# CysQ nanobody: interface substitutions, trial by trial

Target: 3'(2'),5'-bisphosphate nucleotidase CysQ, from Hyphomicrobiales.

Target sequence: MQVRPQPKTGLTVIASRSHMSDETRDLIAGLPVERLVSAGSSLKFCRLAAGDADLYPRLGRTMEWDTAAGDAVLRAAGGSVETLDGAPLAYGKRNQSHDSDFANPYFIAAGDPKILPRIR

Starting nanobody, numbered sequentially along the chain: QVQLQESGGGLVQPGGSLRLSCSASGSLVFFHSLGWYRQALGKQRELVANIRTFGKIKYIDSVKGRFTISRDNAKNMVYLQMNSLKPEDTAVYFCNAKRRTGPSPTGVKEYWGQGTQVTVSS

A model of the two together, with the target as the first chain:
């Protein structure tokens, strides 16, 4: 699998239309989005890795075991997963100031990693 | 590191108007709260107005009907239009932005500008 370059016509974003949070909706409304698609949890990273989508914003609860395999597949395909502050999504997190061990912060996954600094 | 810079403060007579601007160094869409606070001499900083997720706007009672908060995402700007100014509005006004870092309620990053002085006197 190989990610695709950011398209000129706008982003294909993975998000749930029926259960989209206010925060996710606001973020998407501020991006150059051409279309929204939905996918099952395990398929989201694979859709990015295959070049079928460009961006997956996750402003909701996940644990490291929910994301580790998908993150690895996406990175192997040339993609990236970052926190909202631009740090790589980390694993093995313990003794966190604001959350439990192995809990993820919010993150954004991208096919083309160059998308991430452009939308910040 | 998001940076916020205020402008538009100054000296104005009672009944006058000012428009404050806040320039952000990055995209506003990553914040769940954008707002203005003020601090009068010898007092604690207080919220004046904010825009929250989904465009929800709150004003404190003393400024309702006189002040209007707005945002321009294309320019990364937040504004406070202040009309019918009173001597009681004299304060340093600060731009504020808050971003949730994750699902935990205590996981919030907060950003402040340096402030701009507004003085309302005859």
């Amino acid at each position: 699998m190989q990610v695709r370059p950011q398209p000129k016509t706008g982003l294909t974003v993975i998000a749930s239309r029926s259960h989209m949070s206010d925060e996710t909706r606001d973020l998407i409304a501020g991006l150059p989005v051409e279309r929204l698609v939905s996918a099952g949890s395990s398929l989201k990273f694979c859709r990015l890795a295959a070049g079928d989508a460009d961006l997956y914003p996750r402003l909701g609860r996940t644990m490291e075991w929910d994301t580790a395999a998908g993150d690895a597949v996406l990175r192997a395909a040339g993609g990236s997963v970052e926190t909202l502050d631009g740090a790589p999504l980390a694993y093995g997190k313990r003794n966190q100031s604001h959350d439990s061990d192995f809990a993820n912060p919010y993150f954004i996954a991208a096919g083309d990693p160059k998308i991430l600094p452009r939308i910040r | 590191q998001v940076q916020l810079q205020e402008s538009g403060g100054g000296l104005v007579q009672p009944g006058g108007s000012l428009r404050l601007s806040c320039s952000a160094s990055g995209s506003l869409v990553f914040f769940h709260s954008l707002g203005w606070y003020r601090q009068a001499l010898g007092k604690q900083r207080e919220l004046v107005a904010n825009i929250r997720t989904f465009g929800k706007i709150k004003y404190i009672d003393s400024v309702k009907g006189r002040f209007t908060i707005s945002r321009d995402n294309a320019k990364n700007m937040v504004y406070l239009q202040m009309n019918s100014l009173k001597p009681e509005d004299t304060a340093v006004y600060f731009c504020n932005a808050k971003r949730r870092t994750g699902p935990s309620p205590t996981g919030v990053k907060e950003y402040w500008g340096q402030g701009t002085q507004v003085t309302v006197s005859s």

Both the structures and the binding outcomes below are model predictions, and experiments could show something different.

1. The parent here was the starting design, and the trial combined G26E/G55R/K109E. In CDR1, G26 only grazed the target's R120. In CDR2, G55 had no lasting contact. In CDR3, K109 lay against the target's D85 and formed a salt bridge with it. Carrying G26E/G55R/K109E, the binder was predicted to attach to the target far less firmly, so the parent stayed. The model could not place this variant reliably, so its new contacts can't be read. A likely contributor is K109E, which would set an acid near the acidic D85, but the trial doesn't separate the three.

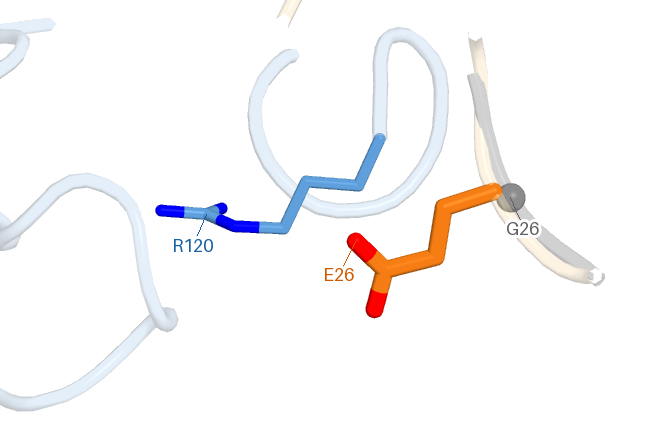
G26E near the target's R120, with the variant laid onto the earlier design's pose; the old side chain is gray, the new one orange and the target blue. Each close-up shows one of several predicted models, with close polar atoms joined by dashes; a bond that most other predictions lack is treated as absent in the text.

2. The next trial was T53S/T101L. T53, in CDR2, touched the target's D22 and E23. T101, in CDR3, paired backbone to backbone with the target's Y106. Introduced into the parent, T53S/T101L produced a plain predicted gain in binding, and both substitutions were carried forward. S53 kept its contact with E23, L101 kept the backbone pairing, and the binder's S104 now also touched H98. Leucine is more hydrophobic than threonine, which may have helped, but the contacts at these two positions hardly changed and don't really explain the gain.

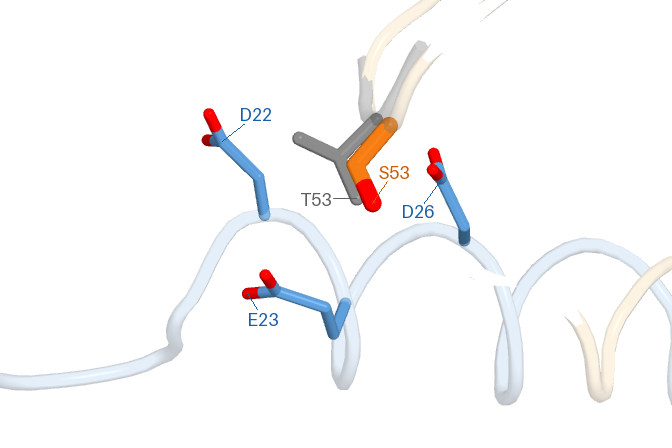
T53S, shown with the target's D22, E23 and D26.

3. The same two positions were changed again, as S53L/L101V. In the parent, S53 rested on the target's E23 and L101 held the backbone pairing with Y106. Evaluated S53L/L101V. This binder was predicted to bind much more weakly than the parent, and neither substitution was kept. No dependable pose came out, so the contacts can't be compared. One plausible reason is that S53L put a greasy side chain next to acidic residues, though L101V may share the blame.

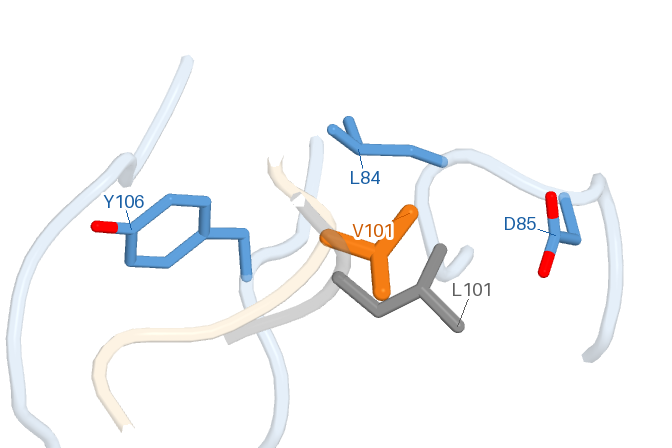
L101V, shown with the target's L84, D85 and Y106.

4. This trial joined F54R/P103L. F54, in CDR2, lay against the target's D22 and R25, and its backbone hydrogen-bonded to D26. P103, in CDR3, sat against R61 and Y106. Carrying F54R/P103L, the binder was predicted to attach to the target far less firmly, and the parent was retained. The model again gave no pose worth reading. An arginine at 54 would come near the target's R25, but also near the acidic D22, so charge alone doesn't settle it, and the loss of proline's rigid ring at 103 is an equally open suspect.

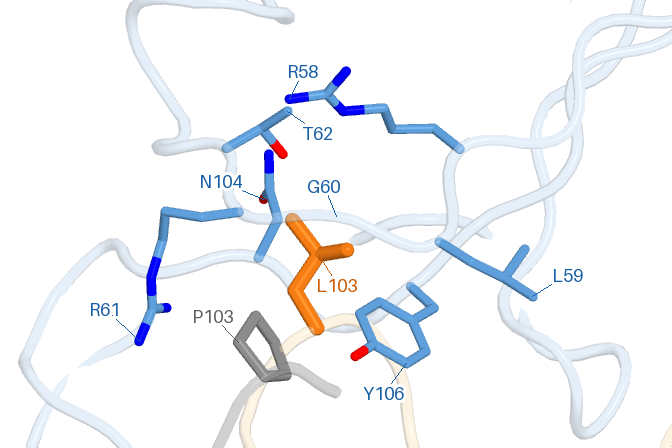
P103L, laid onto the earlier design's pose, with the target's R58, L59, G60, R61, T62, N104 and Y106.

5. Here the pair was F30R/K109A. F30, in CDR1, covered a largely hydrophobic patch of the target: L27, L84, I108, I119 and the side of R120. K109 held its salt bridge with D85. Introduced into the parent, F30R/K109A produced a large predicted loss in binding, so the parent was unchanged. R30 found a salt bridge with E82 and several hydrogen bonds to the target's backbone, but it also sat close to R120, which has the same charge. A109 touched nothing steadily. The likely cost is a charge placed in a greasy patch, a lost salt bridge, or both.

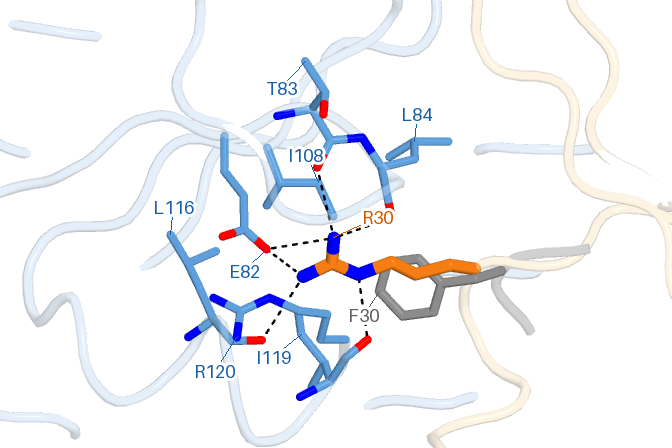
F30R, shown with the target's E82, T83, L84, I108, L116, I119 and R120.

6. S53T/S104D came next. S53 touched the target's E23. S104, in CDR3, hydrogen-bonded through its side chain to the backbone of H98 and lay against that residue. Evaluated S53T/S104D. This binder was predicted to bind more weakly than the parent, which stayed in place. T53 kept the contact with E23. D104 still touched H98 but lost the hydrogen bond and came close to the target's D99. Repulsion between those two acids is the likeliest reason, though S53T wasn't tested alone.

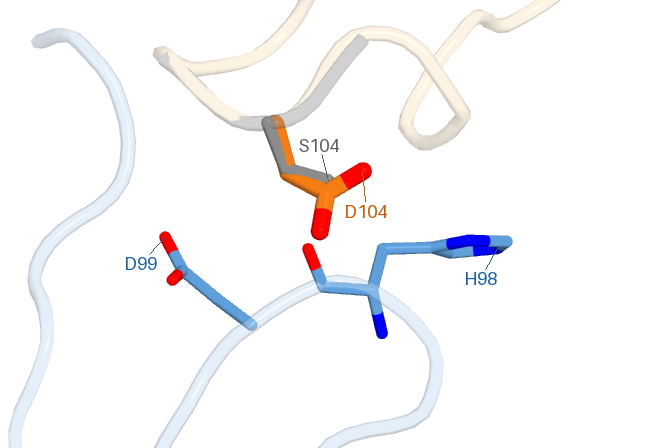
S104D, shown with the target's H98 and D99.

7. This one was S53K/F54H/G102K. S53 touched E23, F54 lay on D22 and R25 with its backbone bonded to D26, and G102, in CDR3, brushed P105 and Y106. Carrying S53K/F54H/G102K, the binder was predicted to attach to the target far less firmly, and nothing was carried forward. K53 made only loose contact with the acids D22, E23 and D26, H54 made little more than a passing one with D22, and the backbone bond to D26 was gone. K102 did settle against P105. Giving up F54's aromatic contact may have mattered, but the three changes can't be told apart.

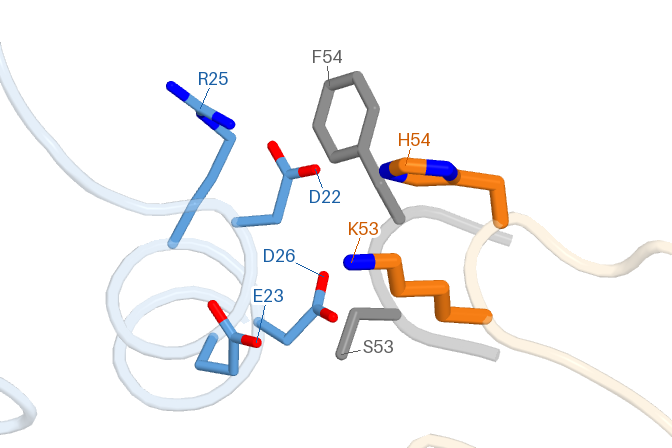
S53K and F54H, shown with the target's D22, E23, R25 and D26.

8. Two conservative CDR3 changes followed, R100K/T106S. R100 lay against the target's Y106. T106 hydrogen-bonded to H98 through both its backbone and its side chain. Introduced into the parent, R100K/T106S produced no net change in predicted binding, and the parent stayed. K100 kept the contact with Y106, and S106 kept the backbone bond to H98 while losing the side-chain one. Since lysine preserves arginine's charge and serine preserves threonine's hydroxyl, a small effect is unsurprising.

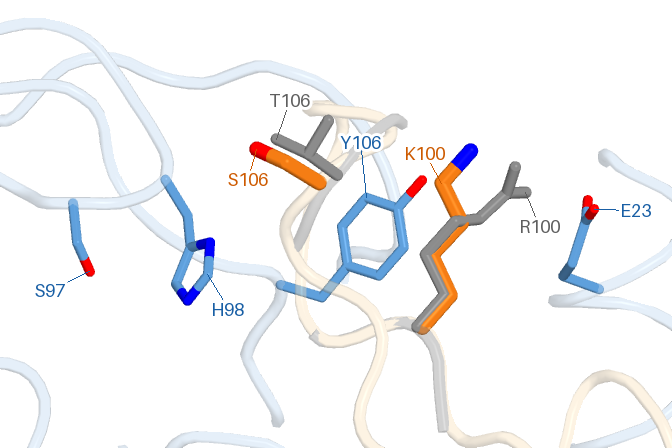
R100K and T106S, shown with the target's E23, S97, H98 and Y106.

9. F54R returned, this time with L101F. F54 had its contacts with D22 and R25 and its backbone bond to D26, while L101 paired with Y106 through the backbone. Evaluated F54R/L101F. This binder was predicted to bind about as strongly as the parent, so the parent was kept. R54 gained a salt bridge with D22, sat near the like-charged R25 and kept the backbone bond to D26. F101 kept its pairing and added contact with H98. The attraction to D22 and the repulsion from R25 may roughly cancel.

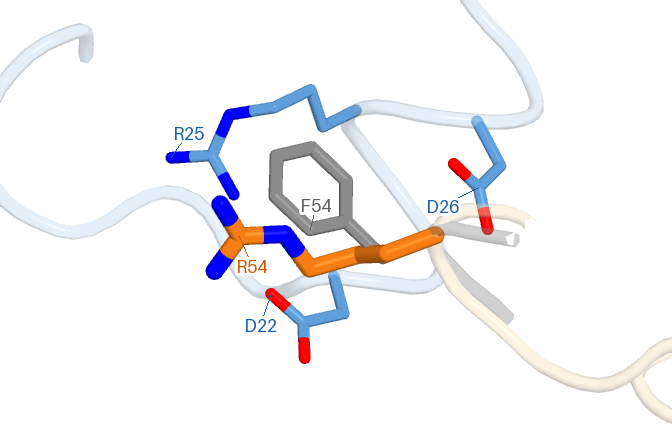
F54R, shown with the target's D22, R25 and D26.

10. The pair here was F30L/T106S. F30 covered L27, L84, I108, I119 and R120 on the target, and T106 held its hydrogen bonds to H98. Carrying F30L/T106S, the binder was predicted to attach to the target less firmly, and the parent stayed. L30 reached only L27 and R120, and S106 merely grazed H98. Leucine is smaller than phenylalanine and probably covered less of the hydrophobic patch, although the weakened contact at 106 may have added to the loss.

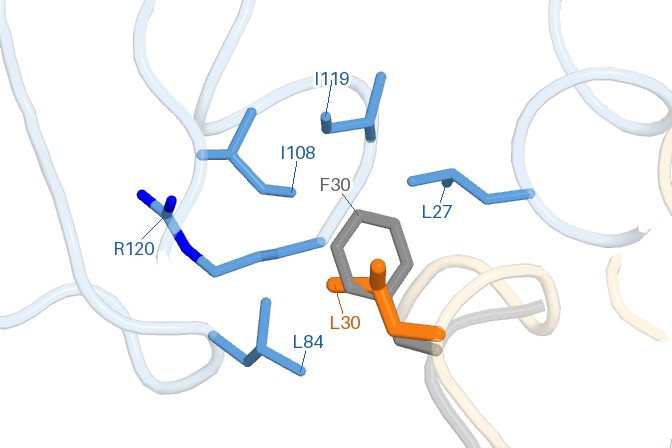
F30L, shown with the target's L27, L84, I108, I119 and R120.

11. Two CDR3 glycines were replaced, G102S/G107H. G102 made slight contact with the target's P105 and Y106, and G107 did the same with H98. Introduced into the parent, G102S/G107H produced a plain predicted gain in binding, and both substitutions were carried forward. S102 hydrogen-bonded to D99 and touched P105, while H107 lay against H98. The likely reason is simply that two positions without side chains acquired ones that could reach the target. Which of them mattered more is not shown.

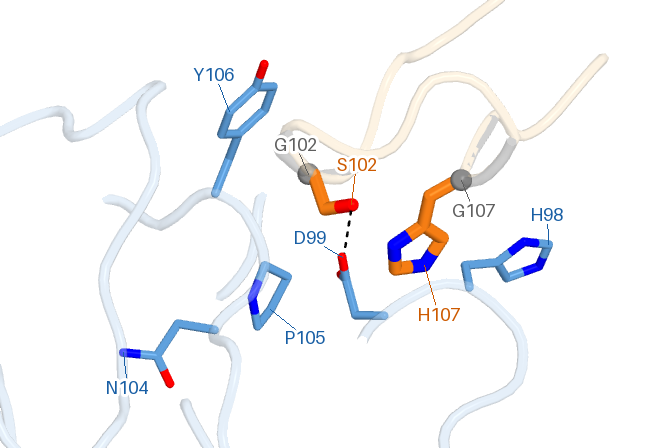
G102S and G107H, shown with the target's H98, D99, N104, P105 and Y106.

12. V29L/R100M/S102V was built on that new parent. V29, in CDR1, touched the target's L27 and G30. R100 had a salt bridge with E23 and contact with Y106, and S102 had its hydrogen bond to D99 and contact with P105. Evaluated V29L/R100M/S102V. This binder was predicted to bind much more weakly than the parent, which was retained. M100 kept only Y106. V102 touched H98 and P105, and bonded to Y106 through its backbone, but the link to D99 was gone. Losing polar and charged partners is the probable cause, with no single substitution isolated.

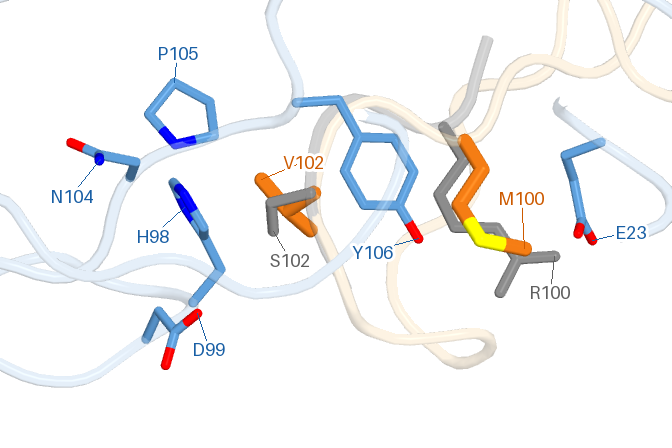
S102V and R100M, shown with the target's E23, H98, D99, N104, P105 and Y106.

13. V29L came back with different company, as V29L/F54G/K109R. V29 touched L27 and G30, F54 lay on D22 and R25 with its backbone bonded to D26, and K109 paired with D85. Carrying V29L/F54G/K109R, the binder was predicted to attach to the target more firmly, by a plain margin, and all three substitutions were carried forward. L29 kept the same neighbors, G54 kept the backbone bond to D26 without any side chain, and R109 kept the salt bridge. Some contacts elsewhere were lost, so the listed contacts don't explain the gain.

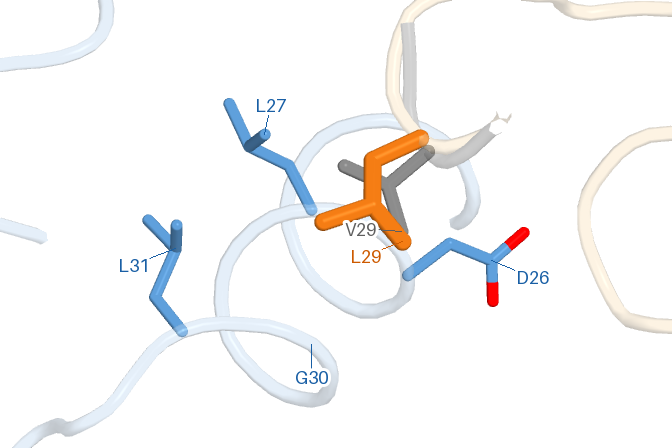
V29L, shown with the target's D26, L27, G30 and L31.

14. Next came S27D/L29I in CDR1. S27 touched the target's R120 and paired with it backbone to backbone, and L29 touched L27 and G30. Introduced into the parent, S27D/L29I produced a plain predicted loss in binding, so the parent stayed. D27 still touched R120 but lost the backbone pairing, and no salt bridge appeared in its place. I29 moved from L27 to L31 while keeping G30. An acid beside an arginine looks attractive on paper, but the lost pairing probably outweighed it.

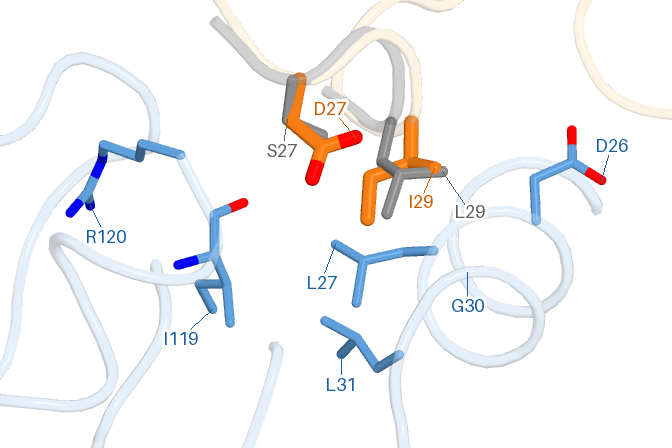
L29I and S27D, shown with the target's D26, L27, G30, L31, I119 and R120.

15. R99D/L101Y changed CDR3. R99 lay on the target's L84 and formed a salt bridge with D85, while L101 touched D85 and paired with Y106 through the backbone. Evaluated R99D/L101Y. This binder was predicted to bind much more weakly than the parent, and neither change was kept. D99 had no steady partner on the target, whereas Y101 kept both of L101's contacts. The charge reversal facing D85 is therefore the likelier culprit, though the pair was never split.

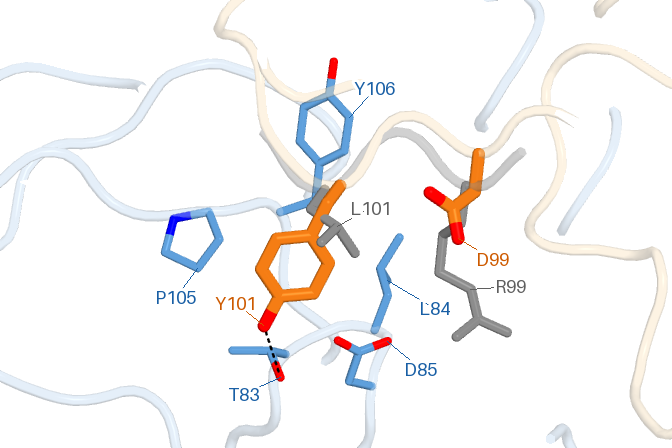
L101Y and R99D, shown with the target's T83, L84, D85, P105 and Y106.

16. S102G/S104A removed two CDR3 hydroxyls. S102 hydrogen-bonded to the target's D99 and touched P105, and S104 bonded to the backbone of H98. Carrying S102G/S104A, the binder was predicted to attach to the target with about equal firmness, and the parent was kept. G102 made only light contact with P105 and Y106, while A104 rested against D99. Both hydrogen bonds were gone at no net predicted cost, which suggests that neither was decisive.

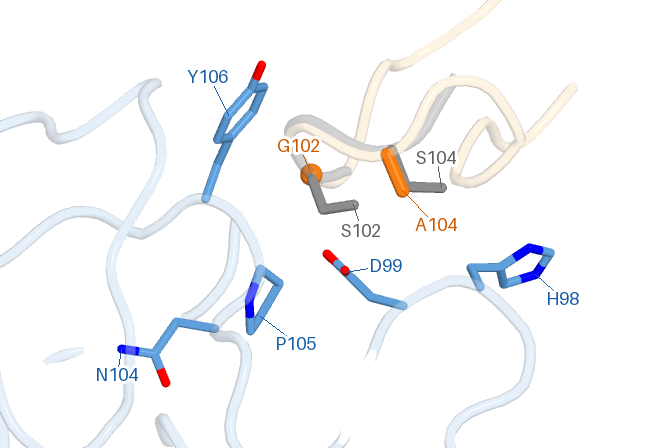
S102G and S104A, shown with the target's H98, D99, N104, P105 and Y106.

17. F30L/T106S was then combined with H107D. F30 touched L27, I108, I119 and R120 on the target, T106 had its hydrogen bonds to H98, and H107 lay against H98. Introduced into the parent, F30L/T106S/H107D produced no net change in predicted binding, and the parent stayed. This time L30 covered L27, L84, I108 and R120, S106 kept its bonds, and D107 still touched H98. Because leucine is also hydrophobic, it could plausibly stand in for phenylalanine here.

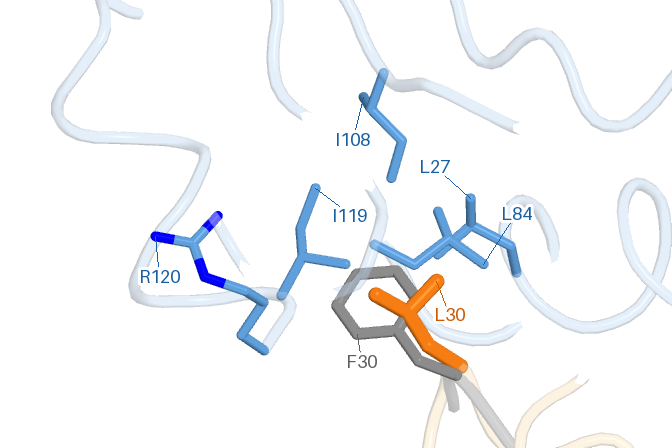
F30L, shown with the target's L27, L84, I108, I119 and R120.

18. The last trial was S104R/T106S. S104 hydrogen-bonded to the backbone of H98, and T106 bonded to H98 through backbone and side chain. Evaluated S104R/T106S. This binder was predicted to bind about as strongly as the parent, so the parent stood. R104 formed a salt bridge with D99 but sat near the like-charged R61, and S106 kept only its backbone bond. The new attraction may have been offset by that repulsion and the lost hydrogen bonds.

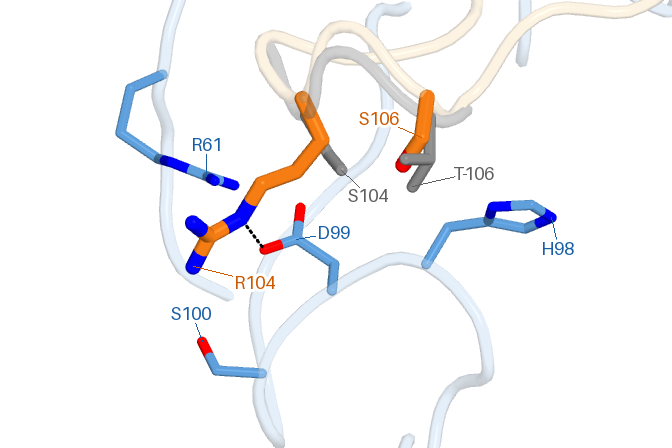
S104R and T106S, shown with the target's R61, H98, D99 and S100.

The overall best was therefore the design from trial 13, carrying V29L/T53S/F54G/T101L/G102S/G107H/K109R. It was predicted to bind far better than the starting design.

Final sequence: QVQLQESGGGLVQPGGSLRLSCSASGSLLFFHSLGWYRQALGKQRELVANIRSGGKIKYIDSVKGRFTISRDNAKNMVYLQMNSLKPEDTAVYFCNAKRRLSPSPTHVREYWGQGTQVTVSS

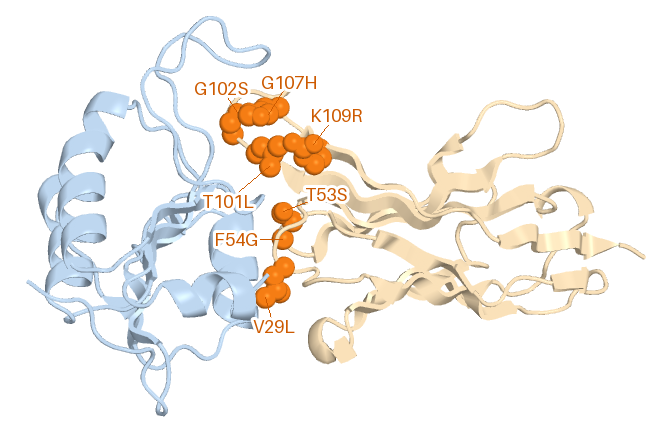
The whole final complex, with the target pale blue, the binder pale orange and the side chains that differ from the start as orange spheres.

What does this target want from a binder? In CDR1, the predictions favor a hydrophobic side chain at 30 over L27, I108 and I119. Phenylalanine is the safer choice, leucine gave mixed results, and arginine appeared only in a much weaker design. Leucine at 29 suits the neighboring L27 and G30, and S27 is best left to pair with R120.

In CDR2, a small serine at 53 fits beside D22 and E23; the designs with leucine or lysine there fell far behind, always alongside other changes. Position 54 needs no large side chain, since glycine was carried forward, but its backbone bond to D26 seems worth keeping.

In CDR3, the clearest theme is positive charge at 99 and 109, facing the target's D85. Every design that removed or reversed one of those charges was predicted to be much weaker, though never with that change alone. At 100, lysine could replace arginine, while methionine appeared only in a poor combination. Leucine at 101 is favored, and phenylalanine was tolerated. Serine at 102 and histidine at 107 came in together with a gain, yet later trials tolerated glycine at 102 and aspartate at 107, so neither looks essential. Position 104 accepted alanine or arginine, but aspartate, close to the target's D99, is best avoided. T106 could usually become serine. P103 is best kept, as its only replacement came in a much weaker pair.